# Editing a minibinder against a leucine-binding protein domain

The target, from a leucine-binding protein domain-containing protein of Alphaproteobacteria: MTGWYWARNEDTRAFSQRFFKLHGAMPTEPQAAVYSGVLHYLKSVAAADTDATDAVLDKMRATPVDDFYAKGAKIREDGKLVHDFYLVQVKDPSEVKAAWEYYNIVKTVPGEEAFSPLAESECPLVKK

The starting minibinder, 75 residues long: SFFFFFFRAFASSVDRSTARRFGSFKPSLERDDSEIEDLLFDAVYDFGRRADDDGDSDDALADFFERFVRAAARR

The target site is mostly helical. It includes an aromatic cluster (Phe15, Phe19, His23, Tyr35) beside Arg18, a largely nonpolar stretch from Val34 to Val45, an acidic region around Asp51, and a patch containing Leu57 and Met60.

All structures and outcomes here come from a model's assessment of predicted interfaces, not from measurement. Each candidate is compared with its parent sequence, the best design so far, and edits always refer to the binder.

## 1. Leu40→Phe and Phe64→Tyr

What do larger side chains in helices 3 and 4 do for a binder that the model cannot yet place reliably? The candidate ranks lower, and both edits are dropped. Its placement is also uncertain, so contacts offer no explanation.

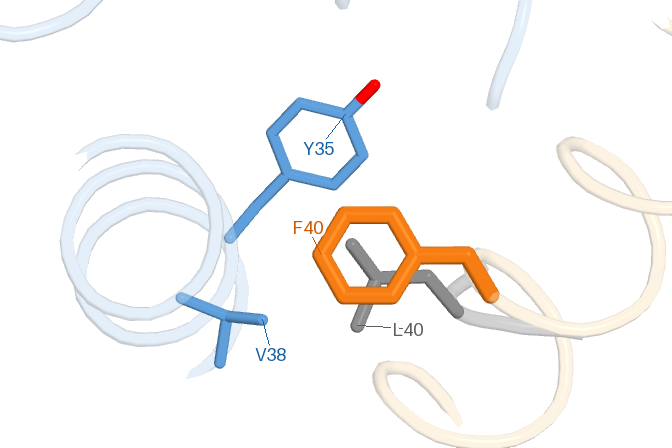
Leu40→Phe near target Tyr35 and Val38, with the old side chain gray, the new one orange and target residues blue. Only one of the repeated predictions is pictured each time, with dashes for its possible hydrogen bonds; a bond that most other predictions lack is treated as absent in the text.

## 2. Lys26→Leu

Lys26, in helix 2, has no contacts that can be assigned yet. What if it becomes leucine? The edit is predicted to be advantageous and is kept. The binder now takes a defined position, with Leu26 against target Lys43. Removing repulsion between two lysines, while adding nonpolar surface, probably helps.

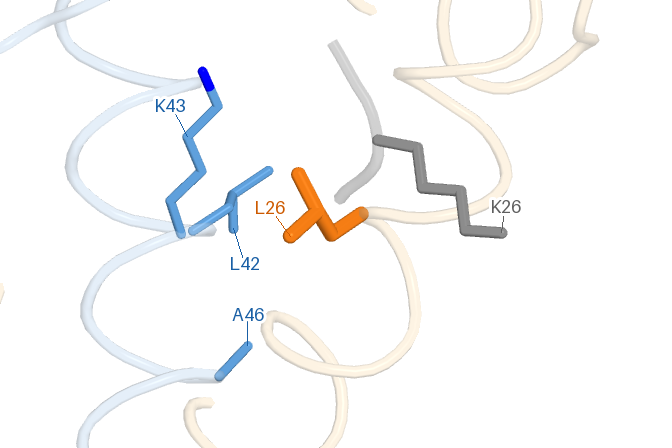
Lys26→Leu near target Leu42, Lys43 and Ala46, with the old binder overlaid on the new pose.

## 3. Ala11→Lys and Phe41→Tyr

Ala11, in helix 1, makes a backbone hydrogen bond to target Thr53. Phe41, in helix 3, sits in the target's aromatic cluster and makes one to its His23. How do more polar replacements fare?

The predicted effect is negative, and the parent sequence stays. Lys11 meets target Thr53 and Leu57, while Tyr41 trades the His23 bond for one to the backbone of target Phe15. Contacts along helix 1 also rearrange, so either edit could be responsible.

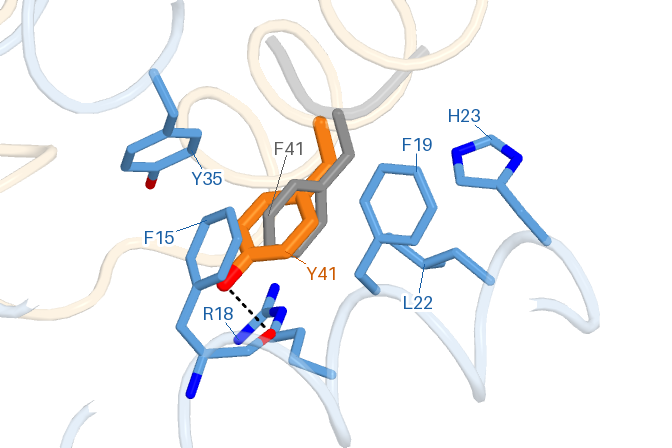
Phe41→Tyr among target Phe15, Phe19, His23 and Tyr35.

## 4. Phe22→Leu

Phe22, in helix 2, rests on target Tyr41 and Leu42. What happens with a smaller side chain? By the model, this candidate is more likely to bind, and it becomes the parent sequence. Leu22 only grazes those residues, but binder Phe68 now reaches target Val38. Less bulk may let the helices settle better.

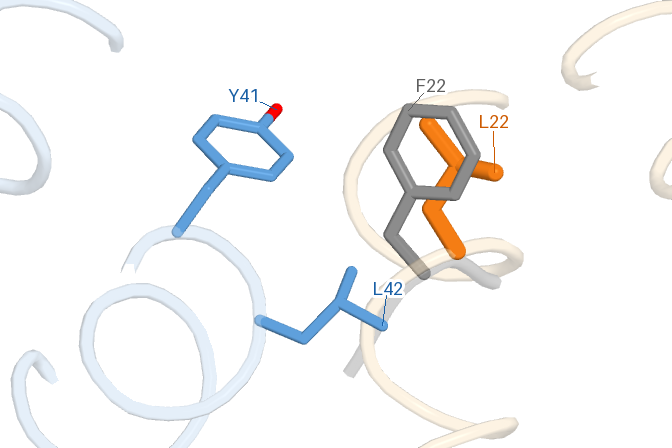
Phe22→Leu beside target Tyr41 and Leu42.

## 5. Leu26→Tyr

Leu26 now lies against target Leu42 and Lys43. Does an aromatic ring make a difference? The edit is predicted to be tolerated, with no gain, and is not kept. Tyr26 touches the same residues, suggesting that either uncharged side chain supplies enough nonpolar surface.

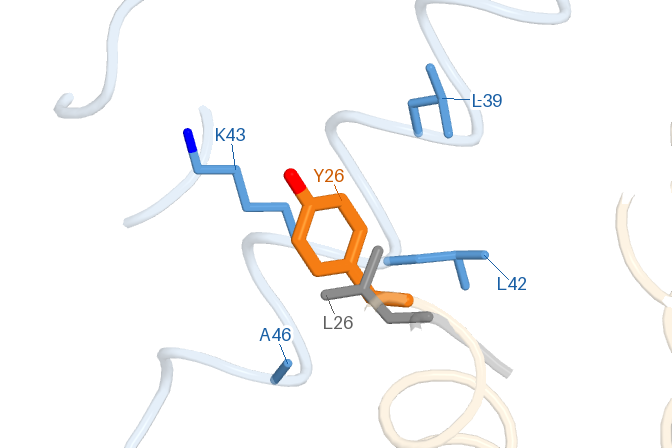
Leu26→Tyr near target Leu39, Leu42, Lys43 and Ala46.

## 6. Gly23→Ala

Gly23, in helix 2, brushes target Leu42 and Val45. What does a methyl group add? The ranking is essentially unchanged, and glycine stays. Ala23 rests on target Val45, but binder Phe68 loses target Val38, which may offset the gain.

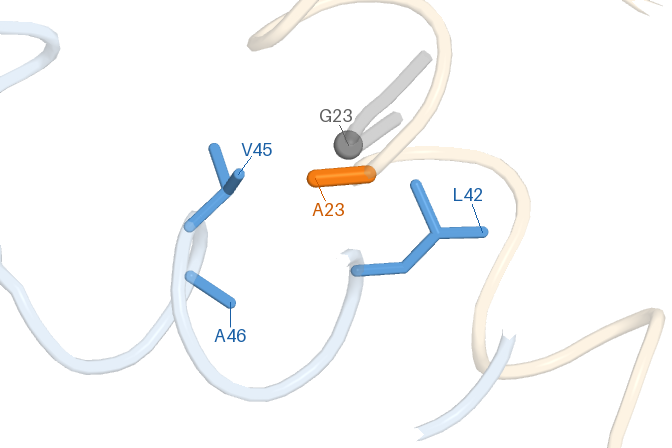
Gly23→Ala near target Leu42, Val45 and Ala46.

## 7. Phe4→Tyr, Asp33→Glu and Val44→Ala

Phe4, in helix 1, contacts target Leu57, Met60, Arg61, Ile75 and Gly79. Loop residue Asp33 skims target Arg18, and Val44, in helix 3, meets target Gln31 and Tyr35. What follows from changing all three?

The candidate ranks about level and is set aside. Tyr4 exchanges target Leu57, Met60 and Ile75 for Leu125, Glu33 has no stable partner, and Ala44 retains only target Gln31. Binder Glu37 gains a hydrogen bond to target Tyr35, perhaps compensating for lost packing.

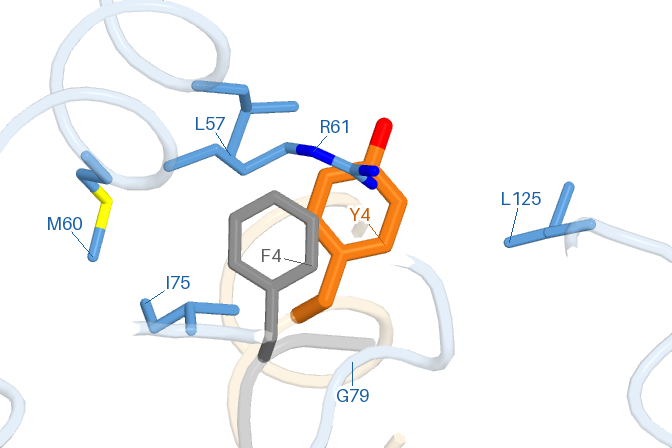
Phe4→Tyr among target Leu57, Met60, Arg61, Ile75, Gly79 and Leu125.

## 8. Phe7→Leu, Phe41→Leu and Gly48→Ala

Phe7, in helix 1, covers target Gly37, Val38, Tyr41 and Met60. In helix 3, Phe41 occupies the aromatic cluster and Gly48 just reaches target Gln31. What if both rings become leucine and the glycine grows?

The combination is predicted to be damaging and is discarded. Leu7 loses target Val38 and Tyr41, while Ala48 meets target Gln31. Leu41 keeps its neighbours but lacks the bond to target His23. Leucine may fill the cluster less well, though its effect is not isolated.

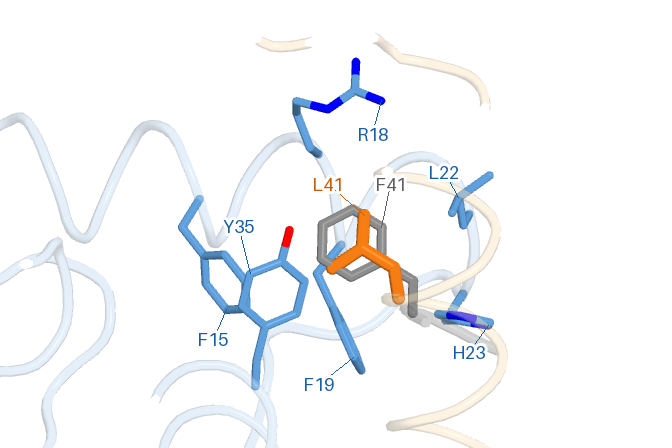
Phe41→Leu among target Phe15, Phe19, Leu22 and Tyr35.

## 9. Phe7→Leu and Arg16→Pro

Arg16, in helix 2, touches target Ala52 and forms a salt bridge with target Asp51. How does proline fare here, paired with the same edit at Phe7? The predicted effect is neutral, so neither is adopted. Pro16 touches target Asp51, and Leu7 keeps target Gly37 and Met60. This hints that the previous loss came from position 41 or 48, unless proline masks a cost of Leu7.

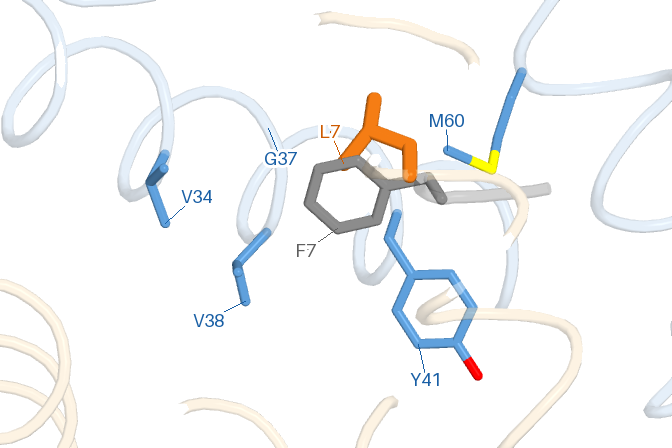
Phe7→Leu near target Gly37, Val38, Tyr41 and Met60.

## 10. Ala11→Lys and Phe41→Tyr

Ala11 and Phe41 still make backbone hydrogen bonds to target Thr53 and His23, respectively. How does this pair of edits behave with Leu22 in the binder? It ranks lower again and is dropped. Lys11 forms a salt bridge with target Asp54, but both backbone bonds disappear. The tyrosine hydroxyl may be costly to bury without a partner.

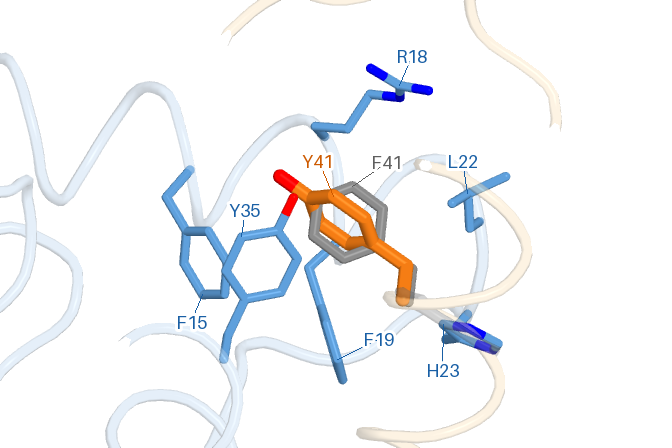
Phe41→Tyr beside target Arg18, Phe19, Leu22 and His23.

## 11. Ala19→Ile, Ser28→Glu and Asp32→Pro

In helix 2, Ala19 lightly touches target Tyr41, Val45 and Asp51, while Ser28 has no lasting contact. Loop residue Asp32 forms a salt bridge with target Arg18. What do these edits do together?

The predicted effect is positive, and all three are carried forward. Ile19 sits against target Val45 and Asp51, Glu28 stays free, and Pro32 leans on target Arg18. Binder Asp33 gains a salt bridge with target Lys21. Fuller packing or a stiffer loop could explain the gain.

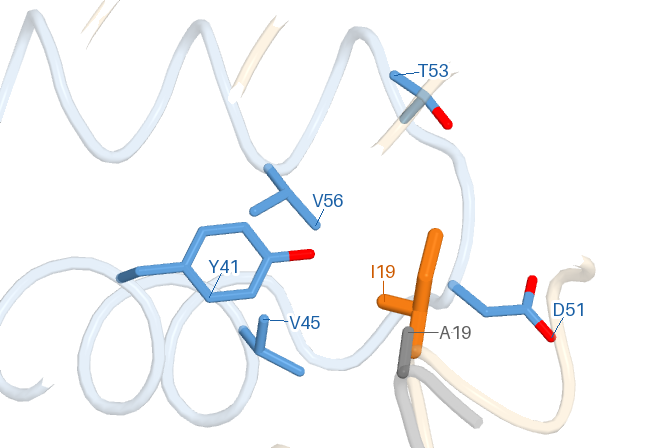
Ala19→Ile near target Tyr41, Val45, Asp51 and Thr53.

## 12. Phe3→Tyr, Glu37→Ser and Phe41→Tyr

Phe3, in helix 1, contacts target Ala33 and Val34. In helix 3, Glu37 pairs with target Arg18, which Phe41 also touches. What if each position carries a hydroxyl?

By the model, the candidate is less likely to bind, and the parent sequence stands. Tyr3 hydrogen-bonds to target Ser36 and Gly37, Ser37 to target Arg18, and Tyr41 to the backbone of target Phe15. These bonds may not repay the loss of the Glu37 salt bridge and the bond to target His23.

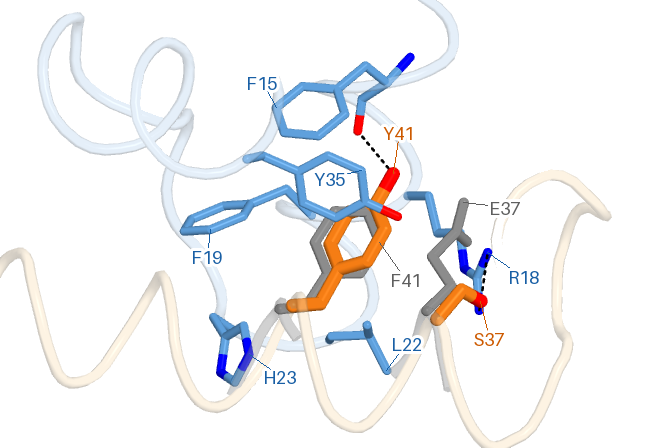
Phe41→Tyr and Glu37→Ser near target Phe15, Arg18, His23 and Tyr35.

## 13. Arg16→Pro and Asp52→Arg

Arg16 still pairs with target Asp51, whereas Asp52, in helix 3, has no regular target partner. What comes of replacing both? The candidate ranks higher and becomes the parent sequence. Pro16 touches target Asp51 without a salt bridge, Arg52 stays off the interface, and binder Phe68 regains target Val38. The contacts do not clearly explain the gain; helix shape or overall charge may matter.

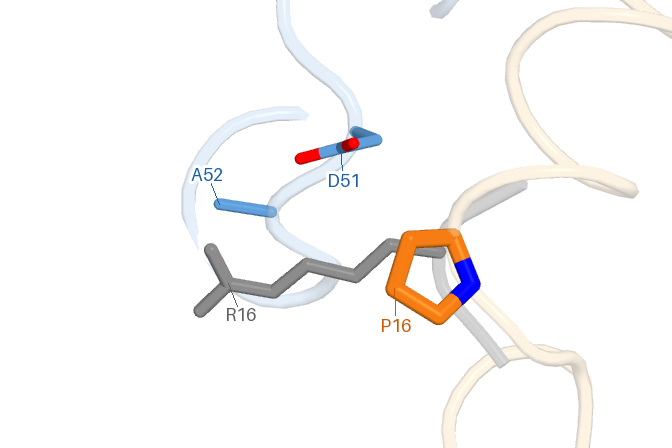
Arg16→Pro beside target Asp51 and Ala52.

## 14. Phe10→Leu and Ala11→Lys

In helix 1, Phe10 makes no consistent contact, while Ala11 touches target Tyr41 and bonds to target Thr53. How do leucine and lysine fare? The pair is predicted to be advantageous and is kept. Leu10 reaches target Tyr41 and Leu57, and Lys11 forms a salt bridge with target Asp54. Binder Ser1 and Phe3 gain hydrogen bonds to the target backbone at Asp78 and Gly79.

Helix 1 seems better seated, though neither edit can take sole credit. The result also points to Tyr41 as the likelier problem in the earlier Lys11 candidates.

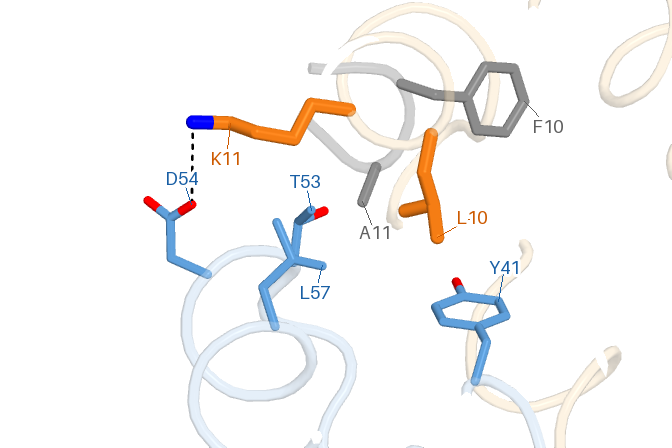
Ala11→Lys and Phe10→Leu near target Tyr41, Thr53, Asp54 and Leu57.

## 15. Tyr45→Phe

Tyr45, in helix 3, lies against target Phe19 and His23. What happens without its hydroxyl? The edit is predicted to be strongly damaging, so tyrosine stays. Phe45 keeps both neighbours, and binder Arg20 shifts from target Asp49 to Asp51. The hydroxyl appears important, but these contacts do not account for so large a loss.

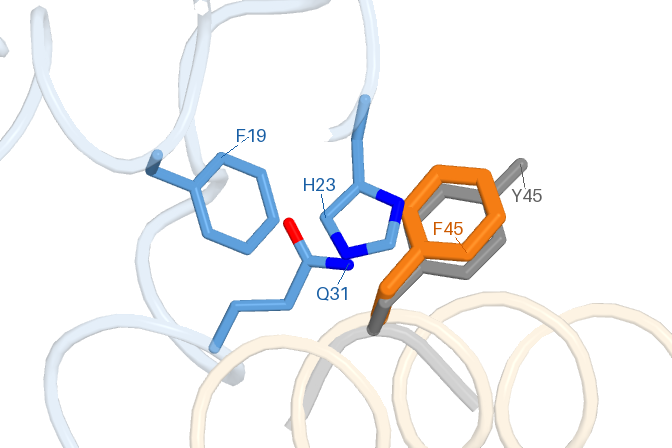
Tyr45→Phe near target Phe19, His23 and Gln31.

## 16. Phe4→Leu

Phe4 now only skims target Asp78 and Gly79. How does leucine compare? It ranks lower and is not kept. Leu4 grazes target Leu125, and binder Ser1 loses its bond to target Asp78. The ring may help position the start of helix 1, consistent with tyrosine appearing here in a neutral candidate.

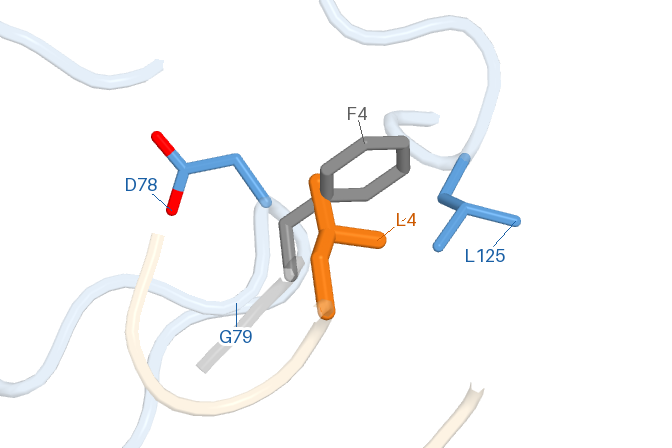
Phe4→Leu near target Asp78, Gly79 and Leu125.

## 17. Phe7→Trp and Val44→Ile

Phe7 now rests on target Leu57, Met60 and Arg61, and Val44 on target Gln31 and Tyr35. What does extra bulk do? The predicted effect is strongly negative, and both edits are dropped. Ile44 preserves valine's contacts, but Trp7 retains only target Leu57. Binder Phe3 moves onto that patch, and Lys11 loses its salt bridge. Tryptophan may displace helix 1, although crowding by Ile44 cannot be excluded.

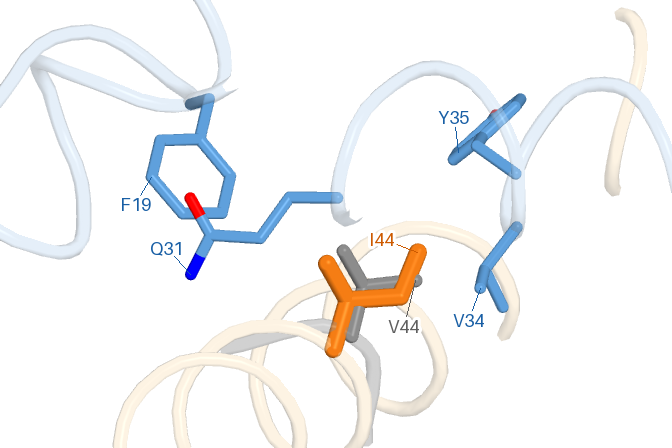
Val44→Ile near target Phe19, Gln31, Val34 and Tyr35.

## What the predictions favor

Candidate 14 is the best overall, ranking far higher than the start, with a confidently predicted interface. It carries Phe10→Leu, Ala11→Lys, Arg16→Pro, Ala19→Ile, Phe22→Leu, Lys26→Leu, Ser28→Glu, Asp32→Pro and Asp52→Arg.

Its sequence: SFFFFFFRALKSSVDPSTIRRLGSFLPELERPDSEIEDLLFDAVYDFGRRARDDGDSDDALADFFERFVRAAARR

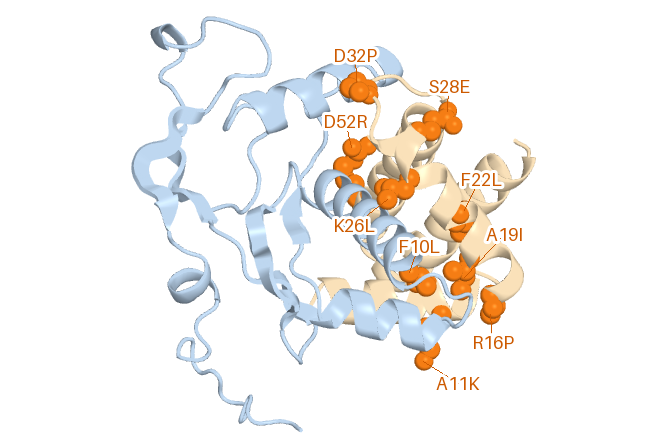
The final complex, with the target pale blue, the binder pale orange and side chains that differ from the start as orange spheres.

The predictions favor a broad nonpolar interface. Binder Phe41 and Tyr45 engage the target's aromatic cluster, with Val44 alongside. Helix 1 supplies rings at positions 2, 3, 6 and 7, plus Leu10 against target Tyr41 and Leu57. In helix 2, Ile19 covers target Val45, and single edits support leucine over phenylalanine at 22 and an uncharged, hydrophobic side chain at 26.

Complementary charges border this surface: binder Lys11 and Arg20 meet target Asp54 and Asp49, while binder Asp33 and Glu37 meet target Lys21 and Arg18.

In the binder, the predictions argue against lysine at 26, leucine at 4 and especially phenylalanine at 45. On evidence from combined edits only, they also disfavor tyrosine or leucine at 41, and enlarging positions 7 and 44 together.